Scientist: What surface does this antibody cover, and on which protein? These are the sequences.

Target: MSAELAFQAGLLGHLSASPSVQGVFGHPARLFDRAPGGIAYPFVSLGRGESESADGDGVDLIEHRLTLHVWGRRDDADSVKTGIGALRKALRAGVPELDGAWRCVTCHVVYADVFSASDSRLLHALVRVRALIEAG

Starting Fv: VH: QVQLVQSGAEVKKPGASVKVSCKAFGYTFTDYAMHWVRQAPGQGLEWVGWILPEYGYTRYAQKFQGRVTMTRDTSISTAYMELSRLRSDDTAVYYCARDKWIYVGGGLDYWGQGTMVTVSS VL: DIQMTQSPSSVSASVGDRVTIACQASQSISNNLNWYQQRPGKAPQLLIYKASTLQSGVPSRFSGSGSGTDFTLTINSLQPEDFATYYCQQSYSTPYTFGGGTKLEIK

In silico complex, binder last:
Amino acid sequence: MSAELAFQAGLLGHLSASPSVQGVFGHPARLFDRAPGGIAYPFVSLGRGESESADGDGVDLIEHRLTLHVWGRRDDADSVKTGIGALRKALRAGVPELDGAWRCVTCHVVYADVFSASDSRLLHALVRVRALIEAG
Amino acid sequence: QVQLVQSGAEVKKPGASVKVSCKAFGYTFTDYAMHWVRQAPGQGLEWVGWILPEYGYTRYAQKFQGRVTMTRDTSISTAYMELSRLRSDDTAVYYCARDKWIYVGGGLDYWGQGTMVTVSS
Amino acid sequence: DIQMTQSPSSVSASVGDRVTIACQASQSISNNLNWYQQRPGKAPQLLIYKASTLQSGVPSRFSGSGSGTDFTLTINSLQPEDFATYYCQQSYSTPYTFGGGTKLEIK
Repeated sequence: MSAELAFQAGLLGHLSASPSVQGVFGHPARLFDRAPGGIAYPFVSLGRGESESADGDGVDLIEHRLTLHVWGRRDDADSVKTGIGALRKALRAGVPELDGAWRCVTCHVVYADVFSASDSRLLHALVRVRALIEAG
Repeated sequence: QVQLVQSGAEVKKPGASVKVSCKAFGYTFTDYAMHWVRQAPGQGLEWVGWILPEYGYTRYAQKFQGRVTMTRDTSISTAYMELSRLRSDDTAVYYCARDKWIYVGGGLDYWGQGTMVTVSS
Repeated sequence: DIQMTQSPSSVSASVGDRVTIACQASQSISNNLNWYQQRPGKAPQLLIYKASTLQSGVPSRFSGSGSGTDFTLTINSLQPEDFATYYCQQSYSTPYTFGGGTKLEIK
């Protein structure tokens, strides 16, 4: 399993288990790799990831950056902002546990902003997570 | 190879508008933010704003809010910056520049050649 | 807006010298600082991002340091092609302001 796939799976598991995330996105939390049709707002879907070697001092490190998309209704604008806060809180509480071949060293939100989507009834937050990942 | 090619120099009168284009080559246009930066003759660099080409989302420096519009056409990998109600102190070279990161904050790793906009009566 | 103050505004130096250029932010920007080189008549070129990471293809005589509000660009053993204007830029929050620039001239 690649570091990227292990991180995506670990991240979804970590966030889904967070009470703060569940408080905004429901229980079970509305976090998806690809959101099903008709899903209630707010929800999170995975976006584009990218990786870069971050080796140092003889340790193999991968810097991974992953976008999370938070979707919400404009008439419930607080849900998207509260959702961003919940994601930050979940990552402050600990790093995702990954498959035993990989270990997440750090993981936190490095960028978040909220935009009016093309559908003017929706808000779309772009949330970027940066992780350092080590081979075991 | 990444390349940004901008439209040619423009001479405008005060009160007019100008639209500068920036065509991207050698990378997936929608994957990176595009910034616009200007430089008046003999002066430093001034950030104008950015656009996320995938969504069309923008952010502008406050001094340009209400006068600048950034757009893109993803079918031809081209970003645009339009500045209205031109003044003589808008005379500058206008650059487009790609953000190194998918969205923002990674530094501007590739720059267009610049477009001189001259505003004179 | 975050103000970026560069010093000095100009410096004269000789080939082989070591030069440092300072950049100060009006508030903490963590490591969100970029450095650019601009030769006369040319577009700027990225040298350093995230305060200390060299852009691909940039010679190792360039280095960056700092975090928070105080940052430096160091050029060891100046070469003839290094005589240019240098700009810092914060990428912490919009507007992504530049410093006023430092012109590096031949002594």

Colleague: It covers a face built mostly of strands on a DUF3168 domain-containing protein from Alphaproteobacteria. Y111, F115, H124 and L126 offer rings and nonpolar surface, alongside charged residues such as R48, E50, D113 and R128. Every structure and outcome here is computed, with nothing measured. Target residues have no prefix, while H: and L: mark the antibody's heavy and light chains, each numbered sequentially. Each trial modifies the incumbent, the best design so far, and is compared with it.

Scientist: What does H:I102→Y do in CDR-H3?

Colleague: Predicted affinity is essentially unchanged. Isoleucine rests against R48 and E50. Tyrosine keeps only the R48 contact, while H:D31 gains a backbone hydrogen bond to R48. The loss and gain may offset each other, and the starting design stays.

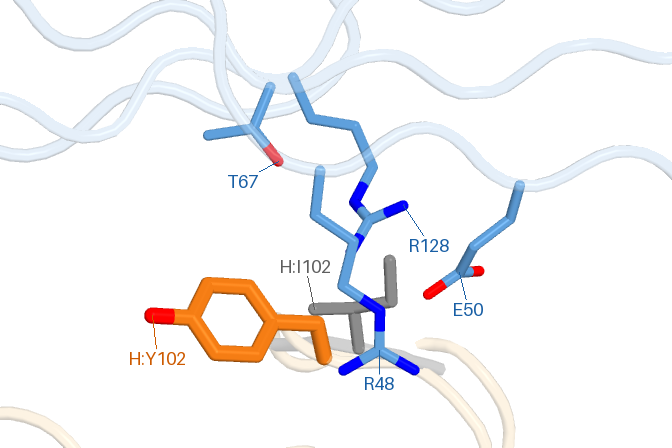
H:I102→Y near R48, E50, T67 and R128, with the old side chain gray, the new one orange and target residues blue. These views use one predicted model apiece and draw its polar contacts as dashes; the description keeps to bonds found in a majority of the models.

Scientist: How about H:W50→F + H:W101→R, in CDR-H2 and CDR-H3?

Colleague: That pair is predicted to bind far worse and is dropped. H:W50 lies against F115, and H:W101 grazes R65 and R128. The variant cannot be placed reliably, so its contacts are unknown. A smaller ring may cover F115 poorly, and arginine may be repelled by the target's arginines, but the trial cannot separate these effects.

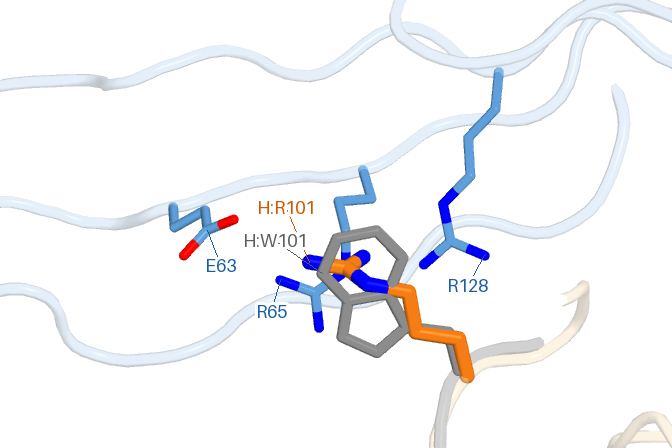
H:W101→R, overlaid on the earlier design's pose, with E63, R65 and R128.

Scientist: What happens with L:N32→Y in CDR-L1?

Colleague: Predicted affinity increases, making this the incumbent. Asparagine has no consistent partner, whereas tyrosine reaches V110. Elsewhere, H:I102 now meets R128, H:Y103 meets R48, and L:N31 hydrogen-bonds to R130. The larger residue may help the surrounding loops settle, so the benefit need not come from V110 itself.

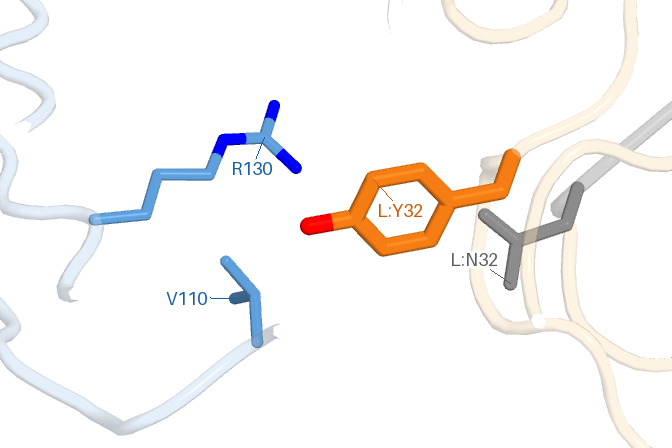
L:N32→Y with V110 and R130.

Scientist: And H:R59→V in CDR-H2?

Colleague: It is expected to reduce affinity sharply, so arginine stays. H:R59 forms a salt bridge with D113, hydrogen-bonds to the V114 backbone and leans on F115. The variant has no dependable pose, but valine is short and nonpolar, and presumably cannot replace that combination of reach, charge and hydrogen bonding.

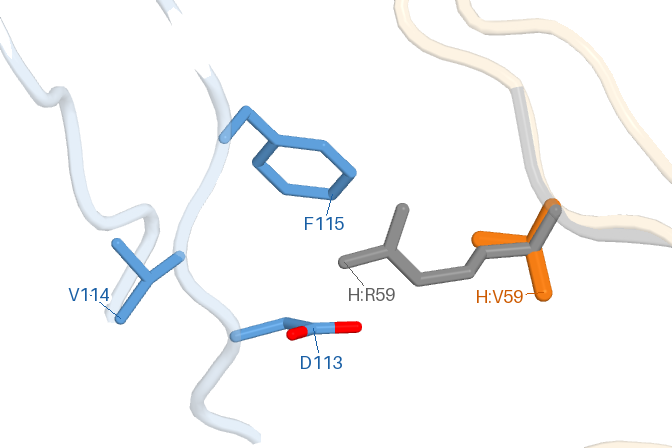
H:R59→V, overlaid on the earlier design's pose, with D113, V114 and F115.

Scientist: In the same loop, what does H:Y57→F give?

Colleague: Predicted affinity is much lower, and the mutation is discarded. Tyrosine sits against F115, A117 and H124 and hydrogen-bonds to H124. Phenylalanine lacks only the hydroxyl, which suggests that this bond matters, although the variant's placement is too uncertain to show what its ring does.

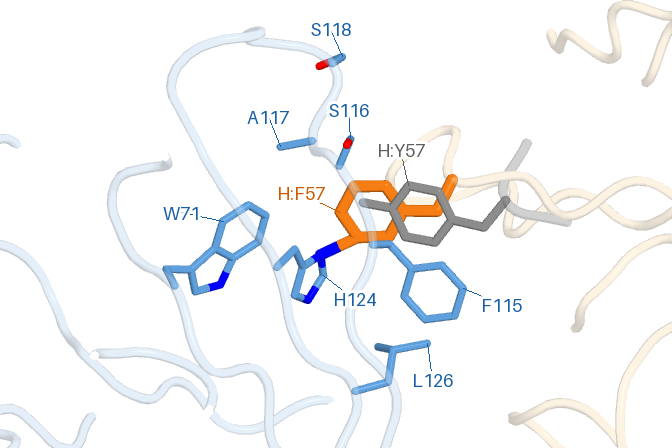
H:Y57→F among W71, F115, A117, H124 and L126.

Scientist: What about H:L52→I, also in CDR-H2?

Colleague: This design ranks higher and becomes the incumbent, carrying L:N32→Y along. Leucine and isoleucine both just brush L126, so the contacts do not explain the gain.

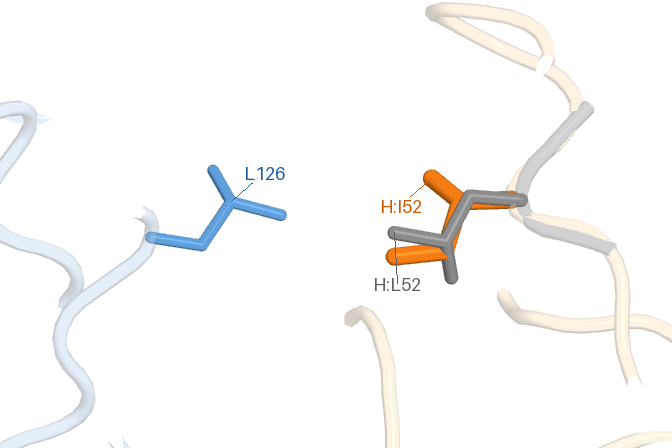
H:L52→I beside L126.

Scientist: How does H:I102→E fare?

Colleague: Predicted affinity decreases steeply, and isoleucine stays. In the incumbent, H:I102 contacts E50 and R128 through both packing and backbone hydrogen bonds. Glutamate keeps the backbone bond to E50, forms a salt bridge with R48 and hydrogen-bonds to T67, but it brings negative charge close to E50. Although H:D31 gains a backbone bond to R48, H:E54 loses its salt bridge to that arginine, H:Y103 loses its hydrogen bond to it, and L:N31 lets go of R130. Repulsion and displaced partners probably outweigh the new bonds.

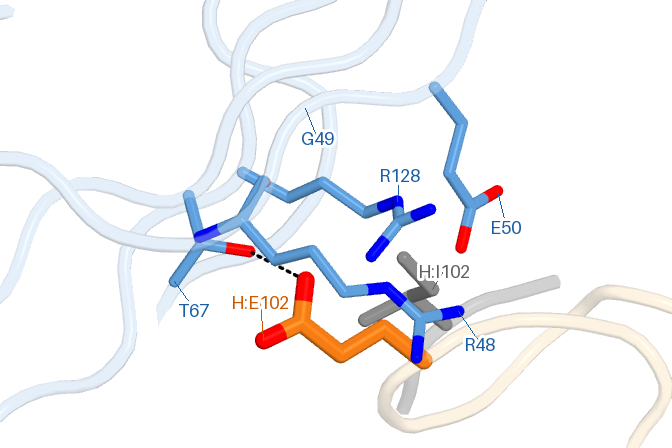
H:I102→E with R48, G49, E50, T67 and R128.

Scientist: Back on the light chain, what does L:Y32→M do?

Colleague: It ranks about level with the incumbent, which keeps its tyrosine. Methionine gives up the V110 contact and finds no stable replacement. That suggests touching V110 is dispensable, and that this position does not strictly need a ring.

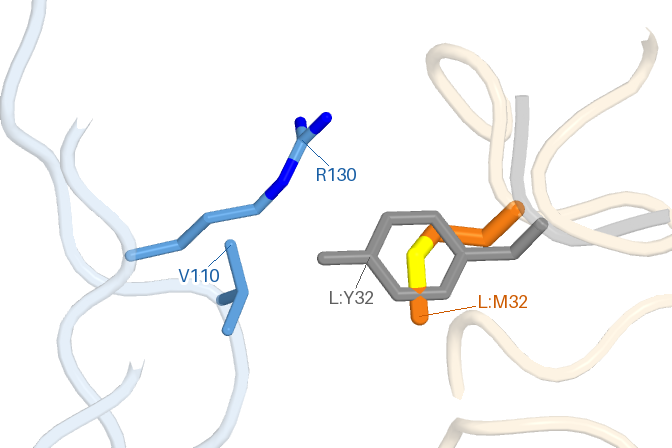
L:Y32→M with V110 and R130.

Scientist: And H:Y103→D in CDR-H3?

Colleague: The variant is predicted to bind much worse and is set aside. Tyrosine hydrogen-bonds to R48 and fits against T67 and L126, whereas aspartate lies against Y111 and R128. H:W50 picks up Y111, but H:I102 loses its packing and backbone bond with E50, and the bond from L:N31 to R130 disappears. Even with arginines nearby, a small acid seems a poor substitute for a ring that helps seat the loop.

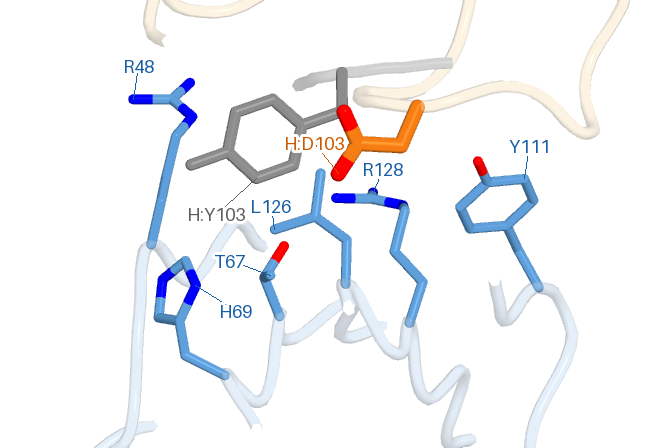
H:Y103→D among R48, T67, H69, Y111, L126 and R128.

Scientist: What comes of H:I102→E + L:Y32→S?

Colleague: Together they rank far lower, and neither is kept. Glutamate now forms a salt bridge with R128 and a hydrogen bond to T67, but it lacks isoleucine's backbone bonds and again sits near E50. Serine loses the V110 contact. H:Y103 gains Y111 but no longer hydrogen-bonds to R48, and the bonds from L:N31 to R130 and L:Y49 to E52 also go. Glutamate alone already carries a large predicted penalty, so serine's share is unclear.

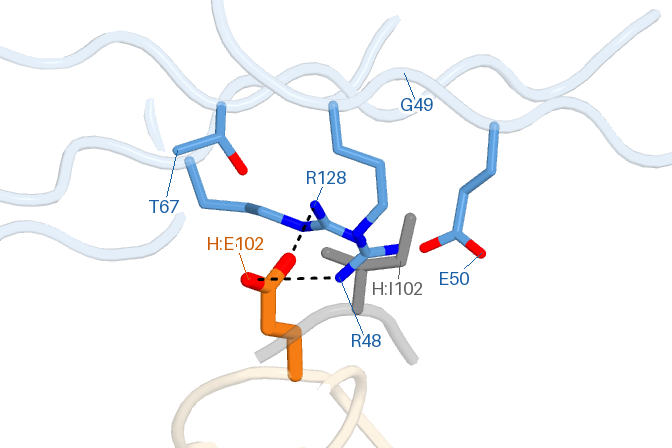
H:I102→E from the paired mutations, with R48, G49, E50, T67 and R128.

Scientist: How about H:Y57→F + L:Y32→W?

Colleague: Predicted affinity decreases greatly, leaving the incumbent in place. There, H:Y57 touches F115, A117, H124 and L126 and hydrogen-bonds to H124, while L:Y32 touches V110. No trustworthy arrangement emerges for the variant. The missing hydroxyl at H:57 could account for this. Tryptophan does not rescue it, but cannot be judged separately.

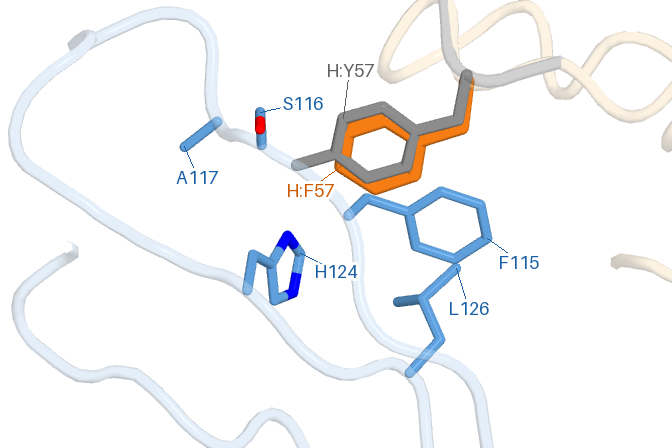
H:Y57→F, overlaid on the earlier design's pose, with F115, S116, A117, H124 and L126.

Scientist: What does H:Y55→H do in CDR-H2?

Colleague: It is expected to reduce affinity substantially and is not adopted. Tyrosine presses against H124, while histidine only skims H124 and L126. Nearby H:Y57 also loses contact with A117. The smaller, more polar ring probably fills this spot less well.

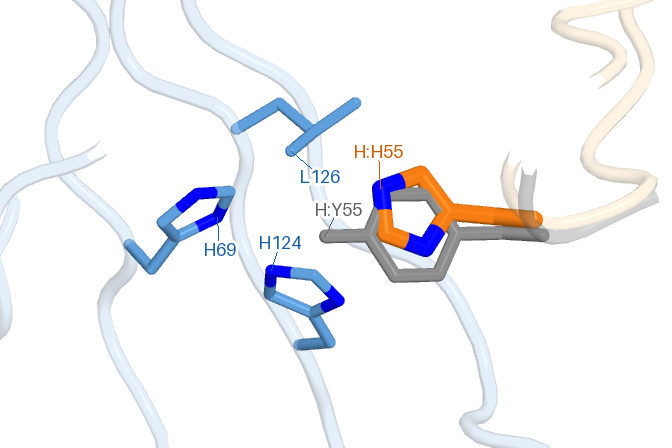
H:Y55→H with H69, H124 and L126.

Scientist: And H:Y55→F + H:V104→F, spanning CDR-H2 and CDR-H3?

Colleague: Predicted affinity is higher, and both enter the incumbent. H:F55 keeps the H124 contact and adds H69. Where valine meets only Y111, H:F104 spreads across Y111, L126 and R128 and makes a backbone hydrogen bond to R128, though H:I102 stops packing against that arginine. Broader aromatic coverage plausibly helps, but neither mutation appears alone, so neither can take the credit.

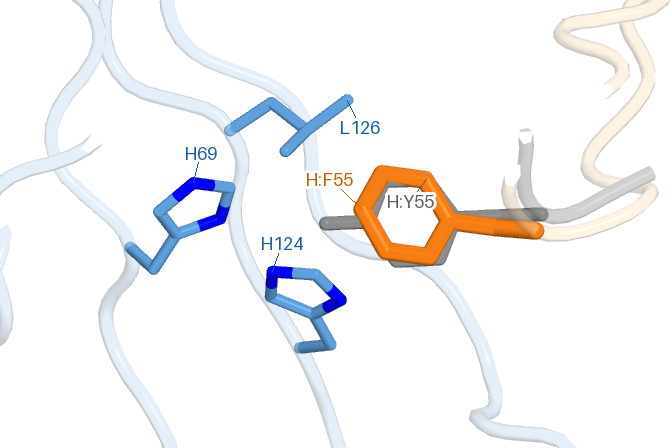
H:Y55→F with H69, H124 and L126.

Scientist: What happens with H:Y57→I?

Colleague: It is predicted to bind far worse, so tyrosine remains. Isoleucine touches F115 and L126 but gives up A117 and H124, including the hydrogen bond. Taken with the phenylalanine result, this suggests that nonpolar bulk alone is insufficient here.

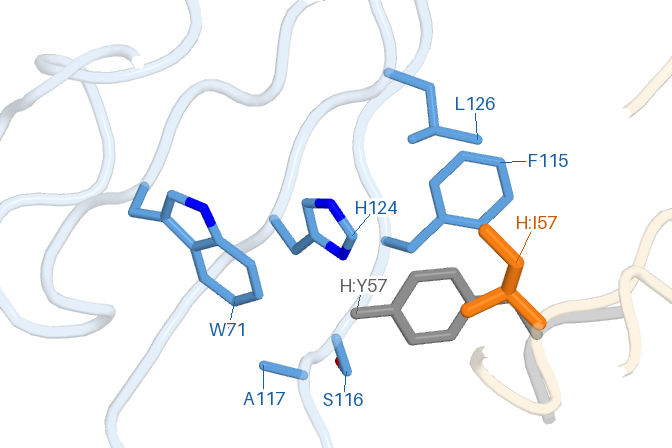
H:Y57→I among W71, F115, S116, A117, H124 and L126.

Scientist: Which design is best overall?

Colleague: The one carrying H:L52→I + H:Y55→F + H:V104→F + L:N32→Y. Its predicted affinity is far higher than the starting design's, and its interface is modelled with confidence.

Final Fv: VH: QVQLVQSGAEVKKPGASVKVSCKAFGYTFTDYAMHWVRQAPGQGLEWVGWIIPEFGYTRYAQKFQGRVTMTRDTSISTAYMELSRLRSDDTAVYYCARDKWIYFGGGLDYWGQGTMVTVSS VL: DIQMTQSPSSVSASVGDRVTIACQASQSISNYLNWYQQRPGKAPQLLIYKASTLQSGVPSRFSGSGSGTDFTLTINSLQPEDFATYYCQQSYSTPYTFGGGTKLEIK

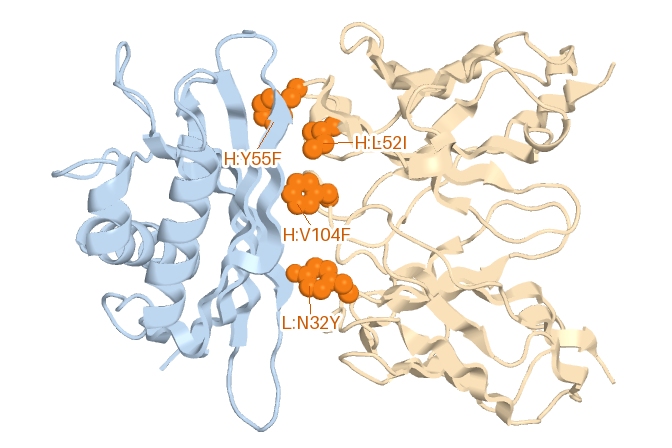
The whole final complex, with the target pale blue, the binder pale orange and side chains that differ from the start as orange spheres.

Scientist: So what does this target want from a binder?

Colleague: The predictions favor aromatic coverage of the strands, secured by specific polar bonds. In CDR-H2, that means tyrosine at H:57 for its ring and its bond to H124, and arginine at H:59 for D113, V114 and F115. H:W50 also covers F115, though its importance is not isolated. H:55 suits tyrosine or, at least alongside H:F104, phenylalanine. Isoleucine is favored over leucine at H:52 for no evident reason.

In CDR-H3, they favor a bulky, uncharged residue at H:102 beside E50, tyrosine at H:103 across R48, T67 and L126, and, paired with H:F55, phenylalanine at H:104 over Y111, L126 and R128. At L:32, tyrosine and methionine do about equally well. Further salt bridges join H:D31 and H:E54 to R48, and L:K50 to E52 and E63, though no trial mutates those positions.

The predictions argue against acids at H:102 or H:103, histidine at H:55, and purely nonpolar replacements at H:57 or H:59. Where the target's arginines sit beside a glutamate, a new salt bridge can come with lower predicted affinity.